# Side-Chain Changes in a Minibinder Against Methionyl-tRNA Formyltransferase

The target is methionyl-tRNA formyltransferase from an unclassified member of Candidatus Peregrinibacteria. Its binding site is largely helical and mixes nonpolar and charged side chains, with a short loop alongside.

Target sequence, possibly a single domain: MKIIFFGTPEFSVPALEALALIPSVEIVKVITQPDKKIGRKQVLTPPAIKVAAERLNLKTAQPSSKKELEKELEGEDVDFFIVIAYGMVLSKTILSIPDKGSINIHASLLPKYRGASPIQEALLNGDNETGVSIMKIDEKLDHGPVYTLKRVMIEESDTIESLTNKLSIEGARLLPPILKDIYEESLRPIAQKESTATHCRKIKKTDGEIDFNKSAEEIFNMIRAYTPWPSVFTTFNDKKLKILEAKFENEESGKEPGTFYIEEKTLKIATKSGTLVPTKLQPEGKNQMTDKDFMNSNKNLLET

Starting 65-residue minibinder: YTPNFDPVLIDVTVYYKELLVADPNISKEELYSKIREKLEEEIKERGITKEDAEDILKRIKMLHQ

Backbone model:
Amino acid sequence: MKIIFFGTPEFSVPALEALALIPSVEIVKVITQPDKKIGRKQVLTPPAIKVAAERLNLKTAQPSSKKELEKELEGEDVDFFIVIAYGMVLSKTILSIPDKGSINIHASLLPKYRGASPIQEALLNGDNETGVSIMKIDEKLDHGPVYTLKRVMIEESDTIESLTNKLSIEGARLLPPILKDIYEESLRPIAQKESTATHCRKIKKTDGEIDFNKSAEEIFNMIRAYTPWPSVFTTFNDKKLKILEAKFENEESGKEPGTFYIEEKTLKIATKSGTLVPTKLQPEGKNQMTDKDFMNSNKNLLET
Amino acid sequence: YTPNFDPVLIDVTVYYKELLVADPNISKEELYSKIREKLEEEIKERGITKEDAEDILKRIKMLHQ
Repeated sequence: MKIIFFGTPEFSVPALEALALIPSVEIVKVITQPDKKIGRKQVLTPPAIKVAAERLNLKTAQPSSKKELEKELEGEDVDFFIVIAYGMVLSKTILSIPDKGSINIHASLLPKYRGASPIQEALLNGDNETGVSIMKIDEKLDHGPVYTLKRVMIEESDTIESLTNKLSIEGARLLPPILKDIYEESLRPIAQKESTATHCRKIKKTDGEIDFNKSAEEIFNMIRAYTPWPSVFTTFNDKKLKILEAKFENEESGKEPGTFYIEEKTLKIATKSGTLVPTKLQPEGKNQMTDKDFMNSNKNLLET
Repeated sequence: YTPNFDPVLIDVTVYYKELLVADPNISKEELYSKIREKLEEEIKERGITKEDAEDILKRIKMLHQ
């Protein structure tokens, strides 16, 4: 079978790698977003899928507009488009180019969490499970019929990084046999039940601001969903403070929500319900530090 | 290739990725030893040939570099 693969972030890499190793699969090209300046130093950085595709000796293209994309696909005769976290909306005309359709791996148990940030949404909501769904793409966002799904447990120790890794690996396990079944016309997708659909929106930088009138558990879930980006932050001593890692306790502090204090040599923050226990922090303009280092640097403010 | 080549290849590729997640600093020697051990099990359980197992190992080595 012949495919064109569309992807950009690390999430798309395991599926590309799995397909590239299968002798009966021909990857005609890998289409990705342009290189971007990333990080504090603004280093021009290729997409993770481009690095993986070059390592696999696959042809790559990086169209920066819908017109450039259409030109790149002109005259292509392939069985599938495989589209995983590409980052550009594909027109109905483009989606119809492949003979057998355009296939997506979505990082949720569809119809739950349609949209841009399904992995973060599952963490934010404190879900005990999530999964991957393999679906046929139509012109509506994450609306198309589903071929199959696979459930994945969410552990308390999971972060956006670890859960993204888990889900990408399960997608890589599931996709190749599903494509074979679709190619042989032995598997048909099932329409999603619209009445049970939920949506998640694109995350923005300001979403990381802590509201200490939430429970400690809710803030803990926010930290594991939003670290490293957009980060989870508050104001401490009139400066921005990122909380990079934390635990939580169910026991009440008796203090006003947002109060930083030391109890039994442990840094704690009062919340509406329970207590947040930061273990790694980053004050504005400084390197990340442990809770112990933070307490030592701020004794005057914390020991009242 | 035997009928179980693709299913075994997929499972071993996933196993490889899981090994990297569990130990990001795993040496190539230990990694490939674990992959060989898995492939010996697949020879017994799913009847892939030794030639297919070596082909799978070669593909994993190419992927890891």

The site brings together the target's Pro14, Glu17, Ala18 and Leu21, the loop from Ile22 to Ser24, Arg55 and Leu56, and a helical stretch from Asn165 to Pro177. The binder meets it mainly with helices 1 and 3.

All structures here are computed, as is every judgement of whether a change strengthens, weakens or preserves binding. Each variant is built on, and compared with, the best design so far, called the incumbent.

## 1. L63K

Introducing L63K into the binder lowers its predicted affinity for the target. The binder's Leu63, in helix 3, rests against the target's Glu17. Lysine could in principle pair with that carboxylate, but the variant has no reliable modelled placement. The contact may depend more on nonpolar packing than on charge.

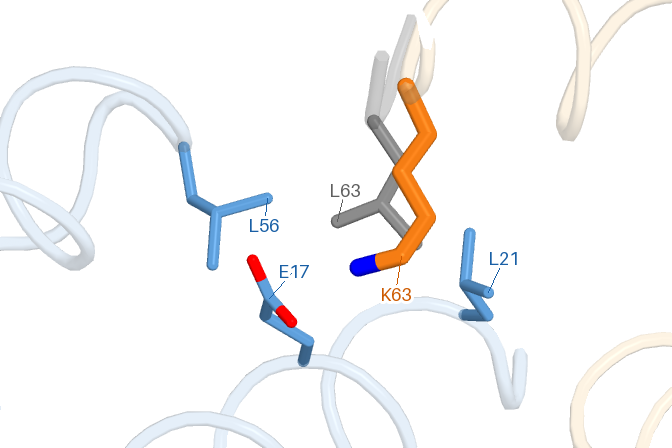
L63K near the target's Glu17, Leu21 and Leu56, with the old side chain in gray, the new one in orange and target residues in blue. In every panel, a dashed line is a polar contact in that particular model; the discussion ignores those that don't recur across predictions.

## 2. L9P

With L9P, the binder is predicted to bind less readily. Leu9, in helix 1, packs against the target's Leu21 and Ile22, whereas the proline variant cannot be positioned with confidence. Proline offers less nonpolar reach and lacks the backbone amide hydrogen used in helices, so both packing and helix shape may be disturbed.

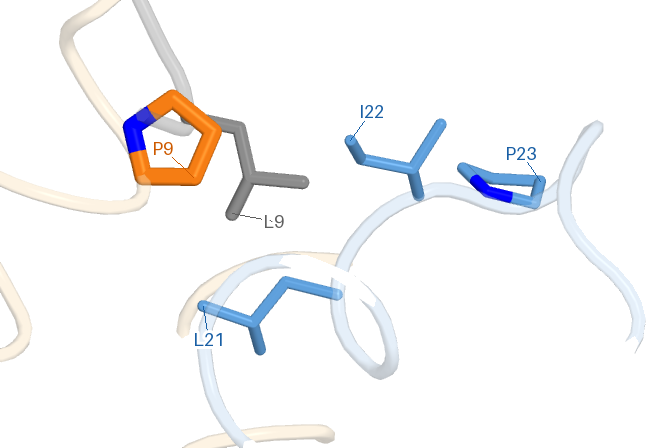
L9P beside the target's Leu21, Ile22 and Pro23.

## 3. V14I

The modelled interaction between the target and the V14I variant suffers. The binder's Val14, in helix 1, lies against the target's Ile169 and Arg173. Isoleucine adds only one carbon, yet the bound arrangement becomes uncertain, suggesting that there is little spare room here.

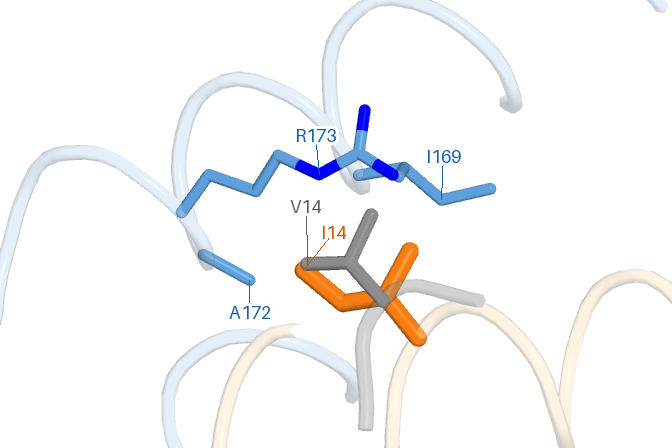
V14I with the target's Ile169, Ala172 and Arg173.

## 4. L63E

Introducing L63E reduces the expected affinity. A carboxylate replaces the leucine next to the target's Glu17, and no dependable complex emerges. Repulsion may contribute, but lysine also fares poorly here, so loss of the leucine's nonpolar fit is the simpler inference.

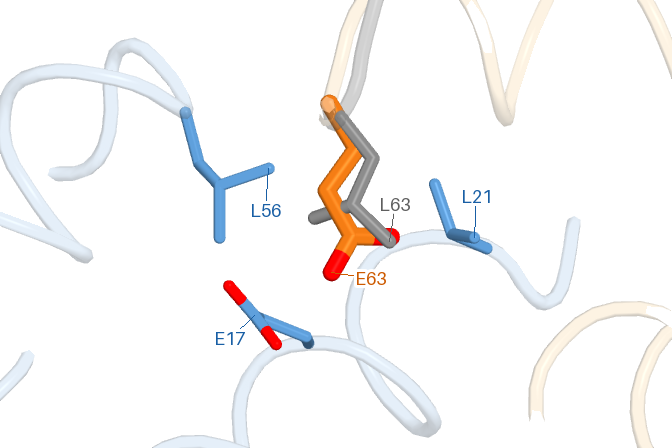
L63E, overlaid on the incumbent's pose, near the target's Glu17, Leu21 and Leu56.

## 5. I10A

Carrying I10A, the binder is expected to engage the target less readily. Ile10, in helix 1, touches the target's Ile22, Arg173 and Pro176, linking the loop to the helical stretch. Alanine's methyl group probably cannot span that space, and the variant's position on the target is unresolved.

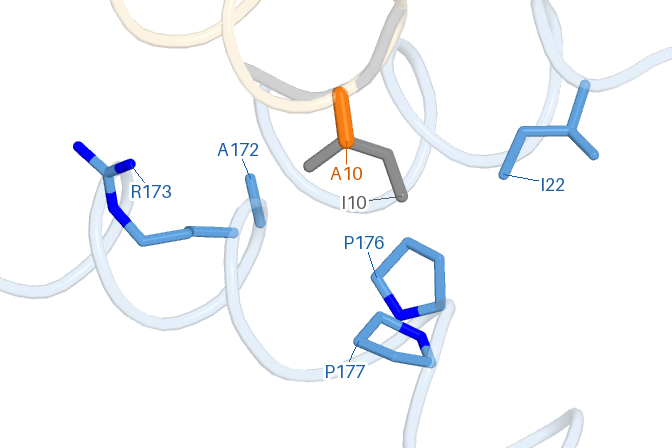
I10A, superimposed on the incumbent's pose, among the target's Ile22, Ala172, Arg173, Pro176 and Pro177.

## 6. E18A

The interaction with the E18A variant is predicted to weaken. The binder's Glu18, in helix 1, forms a salt bridge with the target's Arg173 but also sits near the like-charged Glu170. Alanine can provide neither attraction nor repulsion, and yields no trustworthy bound model. The salt bridge appears to outweigh the nearby repulsion.

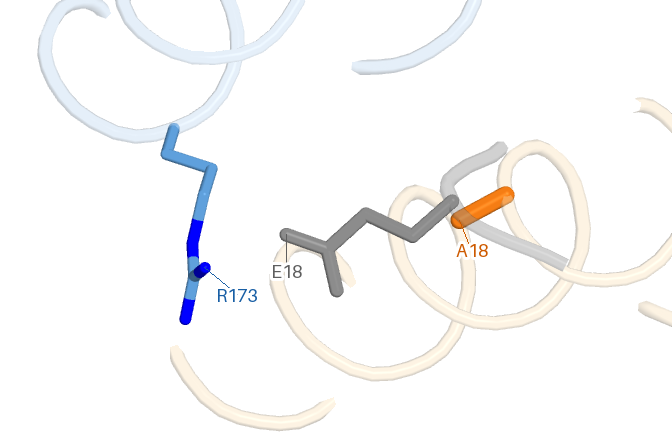
E18A opposite the target's Arg173.

## 7. D6E

Introducing D6E greatly raises the predicted affinity. Asp6, in helix 1, only grazes the target's Ile22, Pro23 and Ser24. Glutamate packs against Ile22 and hydrogen-bonds to Ser24, apparently because its extra methylene brings the loop within reach.

Elsewhere, the binder's Thr13 gains contact with the target's Leu21, and the binder's Leu63 with the target's Leu21 and Leu56. This variant becomes the incumbent.

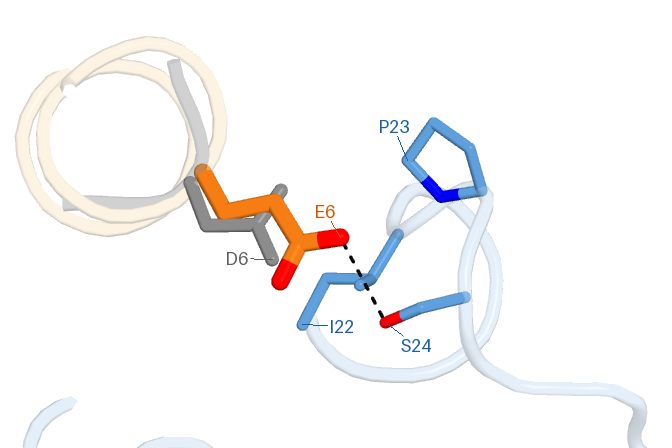
D6E alongside the target's Ile22, Pro23 and Ser24.

## 8. R59Y

With R59Y, the binder is predicted to bind far less readily. Arg59, in helix 3, hydrogen-bonds to the backbone of the target's Leu21 and packs against Leu21 and Pro23. The tyrosine variant has no reliable placement. Its rigid ring probably cannot reproduce arginine's combination of a flexible stem and a hydrogen-bond-donating tip.

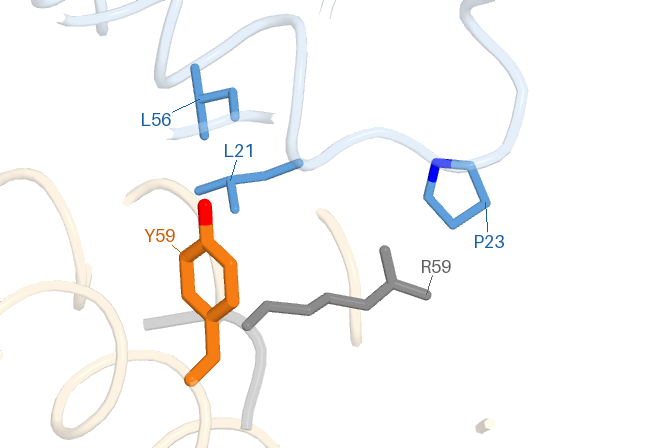
R59Y near the target's Leu21, Pro23 and Leu56.

## 9. I60V

The computed interaction between the target and the I60V variant benefits. Isoleucine and valine at this helix 3 position both merely brush the target's Leu21, and the binder's Leu63 loses contact with the target's Leu56. These contacts do not explain the gain, although packing within the binder might. Val60 joins Glu6 in the incumbent.

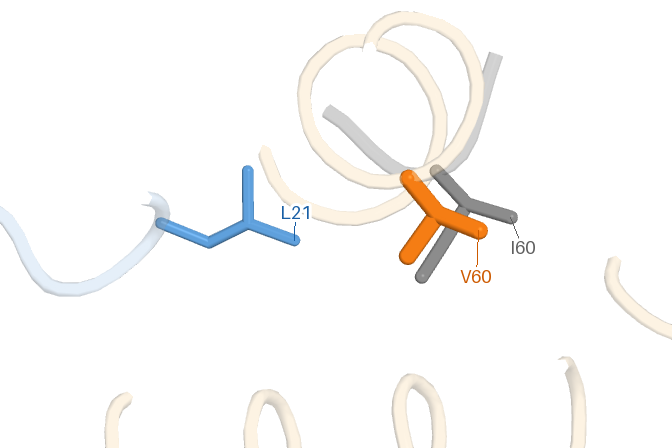
I60V and the target's Leu21.

## 10. R59E

Introducing R59E sharply lowers the expected affinity. Arginine donates a hydrogen bond to the backbone of the target's Leu21, which a charged glutamate side chain cannot do. No convincing complex is obtained, plausibly because a carboxylate makes a poor partner for a backbone carbonyl.

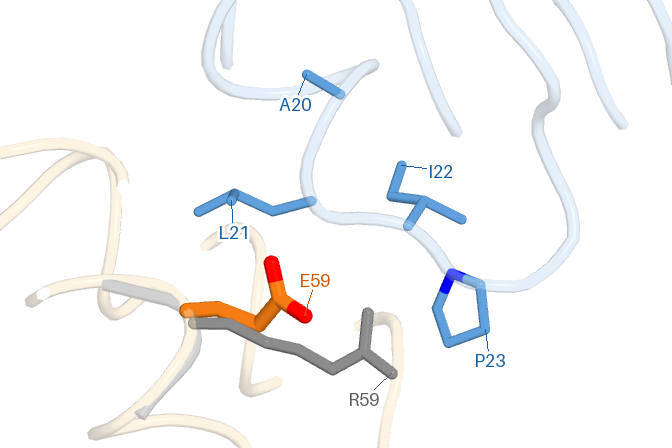
R59E, placed on the incumbent's pose, beside the target's Ala20, Leu21, Ile22 and Pro23.

## 11. R59D

Bearing R59D, the binder is expected to bind much less readily, and its placement is again uncertain. Aspartate lacks both arginine's donor groups and the long stem that can lie against the target's Leu21 and Pro23. Since tyrosine is also costly, charge reversal alone seems insufficient to explain this position's sensitivity.

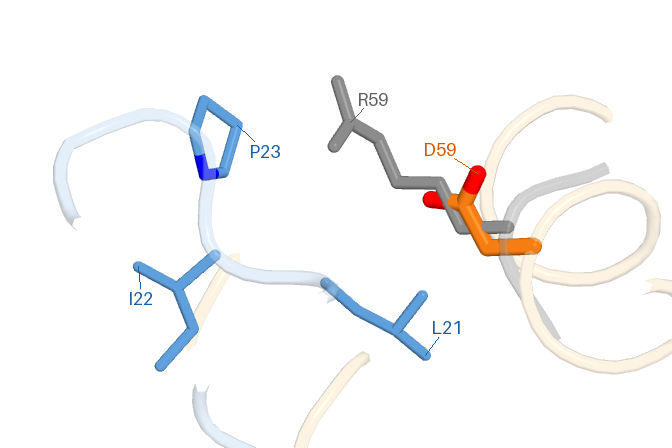
R59D next to the target's Leu21, Ile22 and Pro23.

## 12. L63F

The predicted interaction with the L63F variant suffers greatly. The incumbent's Leu63 packs against the target's Glu17 and Leu21. Phenylalanine keeps the nonpolar character but is larger and flatter, and gives no well-defined complex. Together with the lysine and glutamate variants, this suggests that both leucine's shape and its nonpolar surface matter.

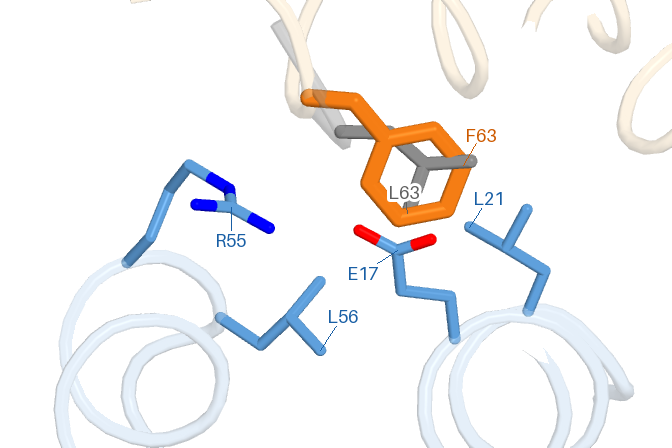
L63F among the target's Glu17, Leu21, Arg55 and Leu56.

## 13. E6D

Introducing E6D causes a large fall in predicted affinity. Returning to aspartate gives up the packing on the target's Ile22 and the hydrogen bond to Ser24, leaving only glancing contact with the loop. The binder's Lys17 also stops packing against the target's Glu17. Because both acids carry the same charge, the reversal supports reach as glutamate's advantage.

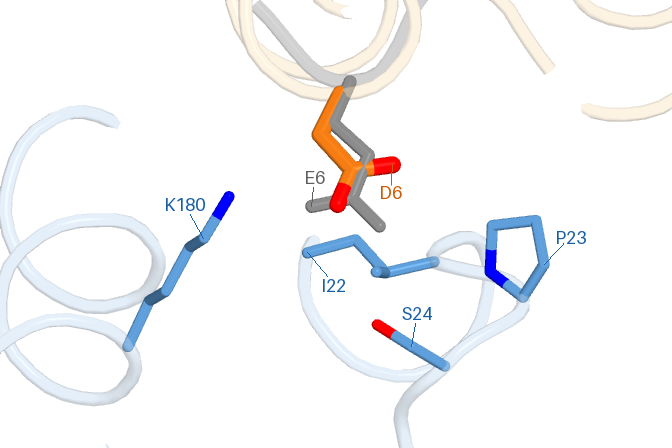
E6D with the target's Ile22, Pro23, Ser24 and Lys180.

## 14. K17F

With K17F, the binder is predicted to bind more readily. Its Lys17, in helix 1, packs against the target's Glu17 and Ile169 and forms a salt bridge with that glutamate. Phenylalanine gives up the bridge but retains the packing and extends it to the target's Pro14. The binder's Glu18 also ceases to lie close to the target's Glu170.

Broader nonpolar coverage, perhaps helped by reduced repulsion, seems to repay the lost ion pair. Phe17 enters the incumbent alongside Glu6 and Val60.

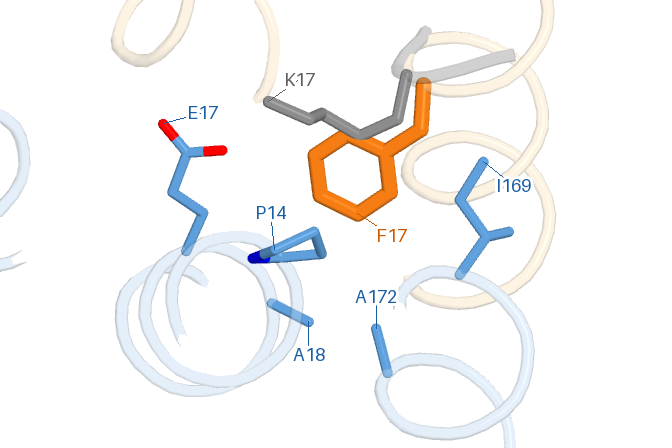
K17F amid the target's Pro14, Glu17, Ala18, Ile169 and Ala172.

## 15. V60A

The modelled interaction with the V60A variant suffers severely. Alanine, like valine, scarcely reaches the target's Leu21, but contacts shift along helix 1. The binder's Glu6 gains packing on the target's Pro23 and a hydrogen bond to the Ser24 backbone, while its Ile10 exchanges the target's Arg173 for Pro177. The binder's Leu9 and Glu18 lose their packing on the target's Ile22 and Ile169, respectively.

These mixed shifts do not clearly explain so large a loss. Position 60 may set how the binder's helices fit together, with valine better sized than either isoleucine or alanine.

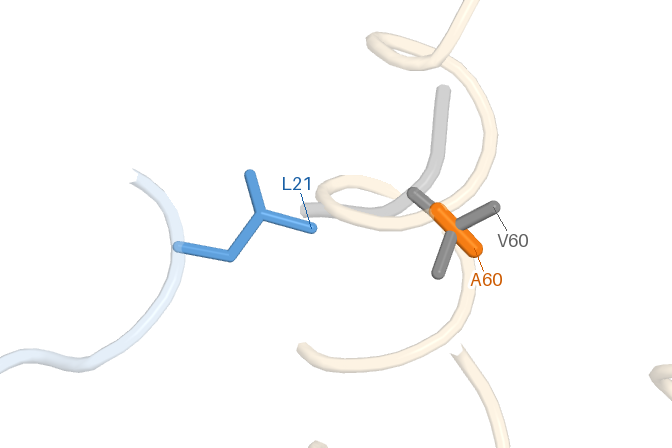
V60A and the target's Leu21.

## What the Predictions Favor

The best design combines D6E, I60V and K17F. Its interface is modelled with confidence, and it is predicted to bind far better than the starting design.

Final sequence: YTPNFEPVLIDVTVYYFELLVADPNISKEELYSKIREKLEEEIKERGITKEDAEDILKRVKMLHQ

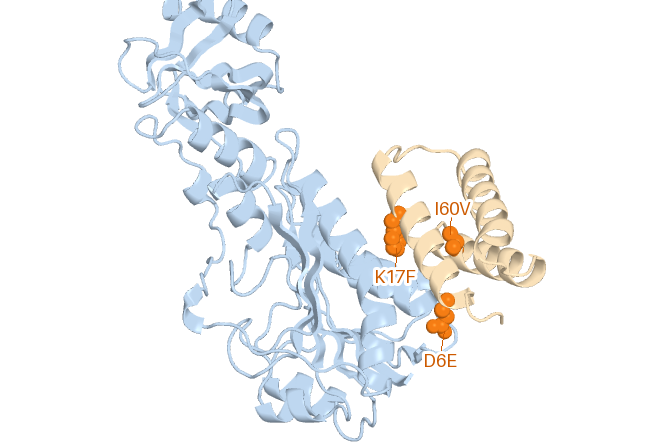
The final complex, with the target in pale blue, the binder in pale orange and the side chains that differ from the start as orange spheres.

Along the binder's helix 1, the predictions favor closely fitted nonpolar side chains: Leu9 on the target's Leu21 and Ile22, Ile10 between its Ile22 and Pro176, Val14 against its Arg173, and aromatic Phe17 across its Pro14, Glu17 and Ile169. Acidic residues flank this strip, with the binder's Glu6 reaching the target's Ser24 and its Glu18 pairing with the target's Arg173.

In helix 3, they favor Arg59 as a long donor to the target's Leu21 backbone, a medium-sized valine at position 60, and leucine at position 63 against the target's Glu17 and Leu21.

They disfavor proline at binder position 9, shorter side chains at 6, 10 and 18, extra bulk at 14, alanine at 60, acids or tyrosine at 59, and charged residues or phenylalanine at 63.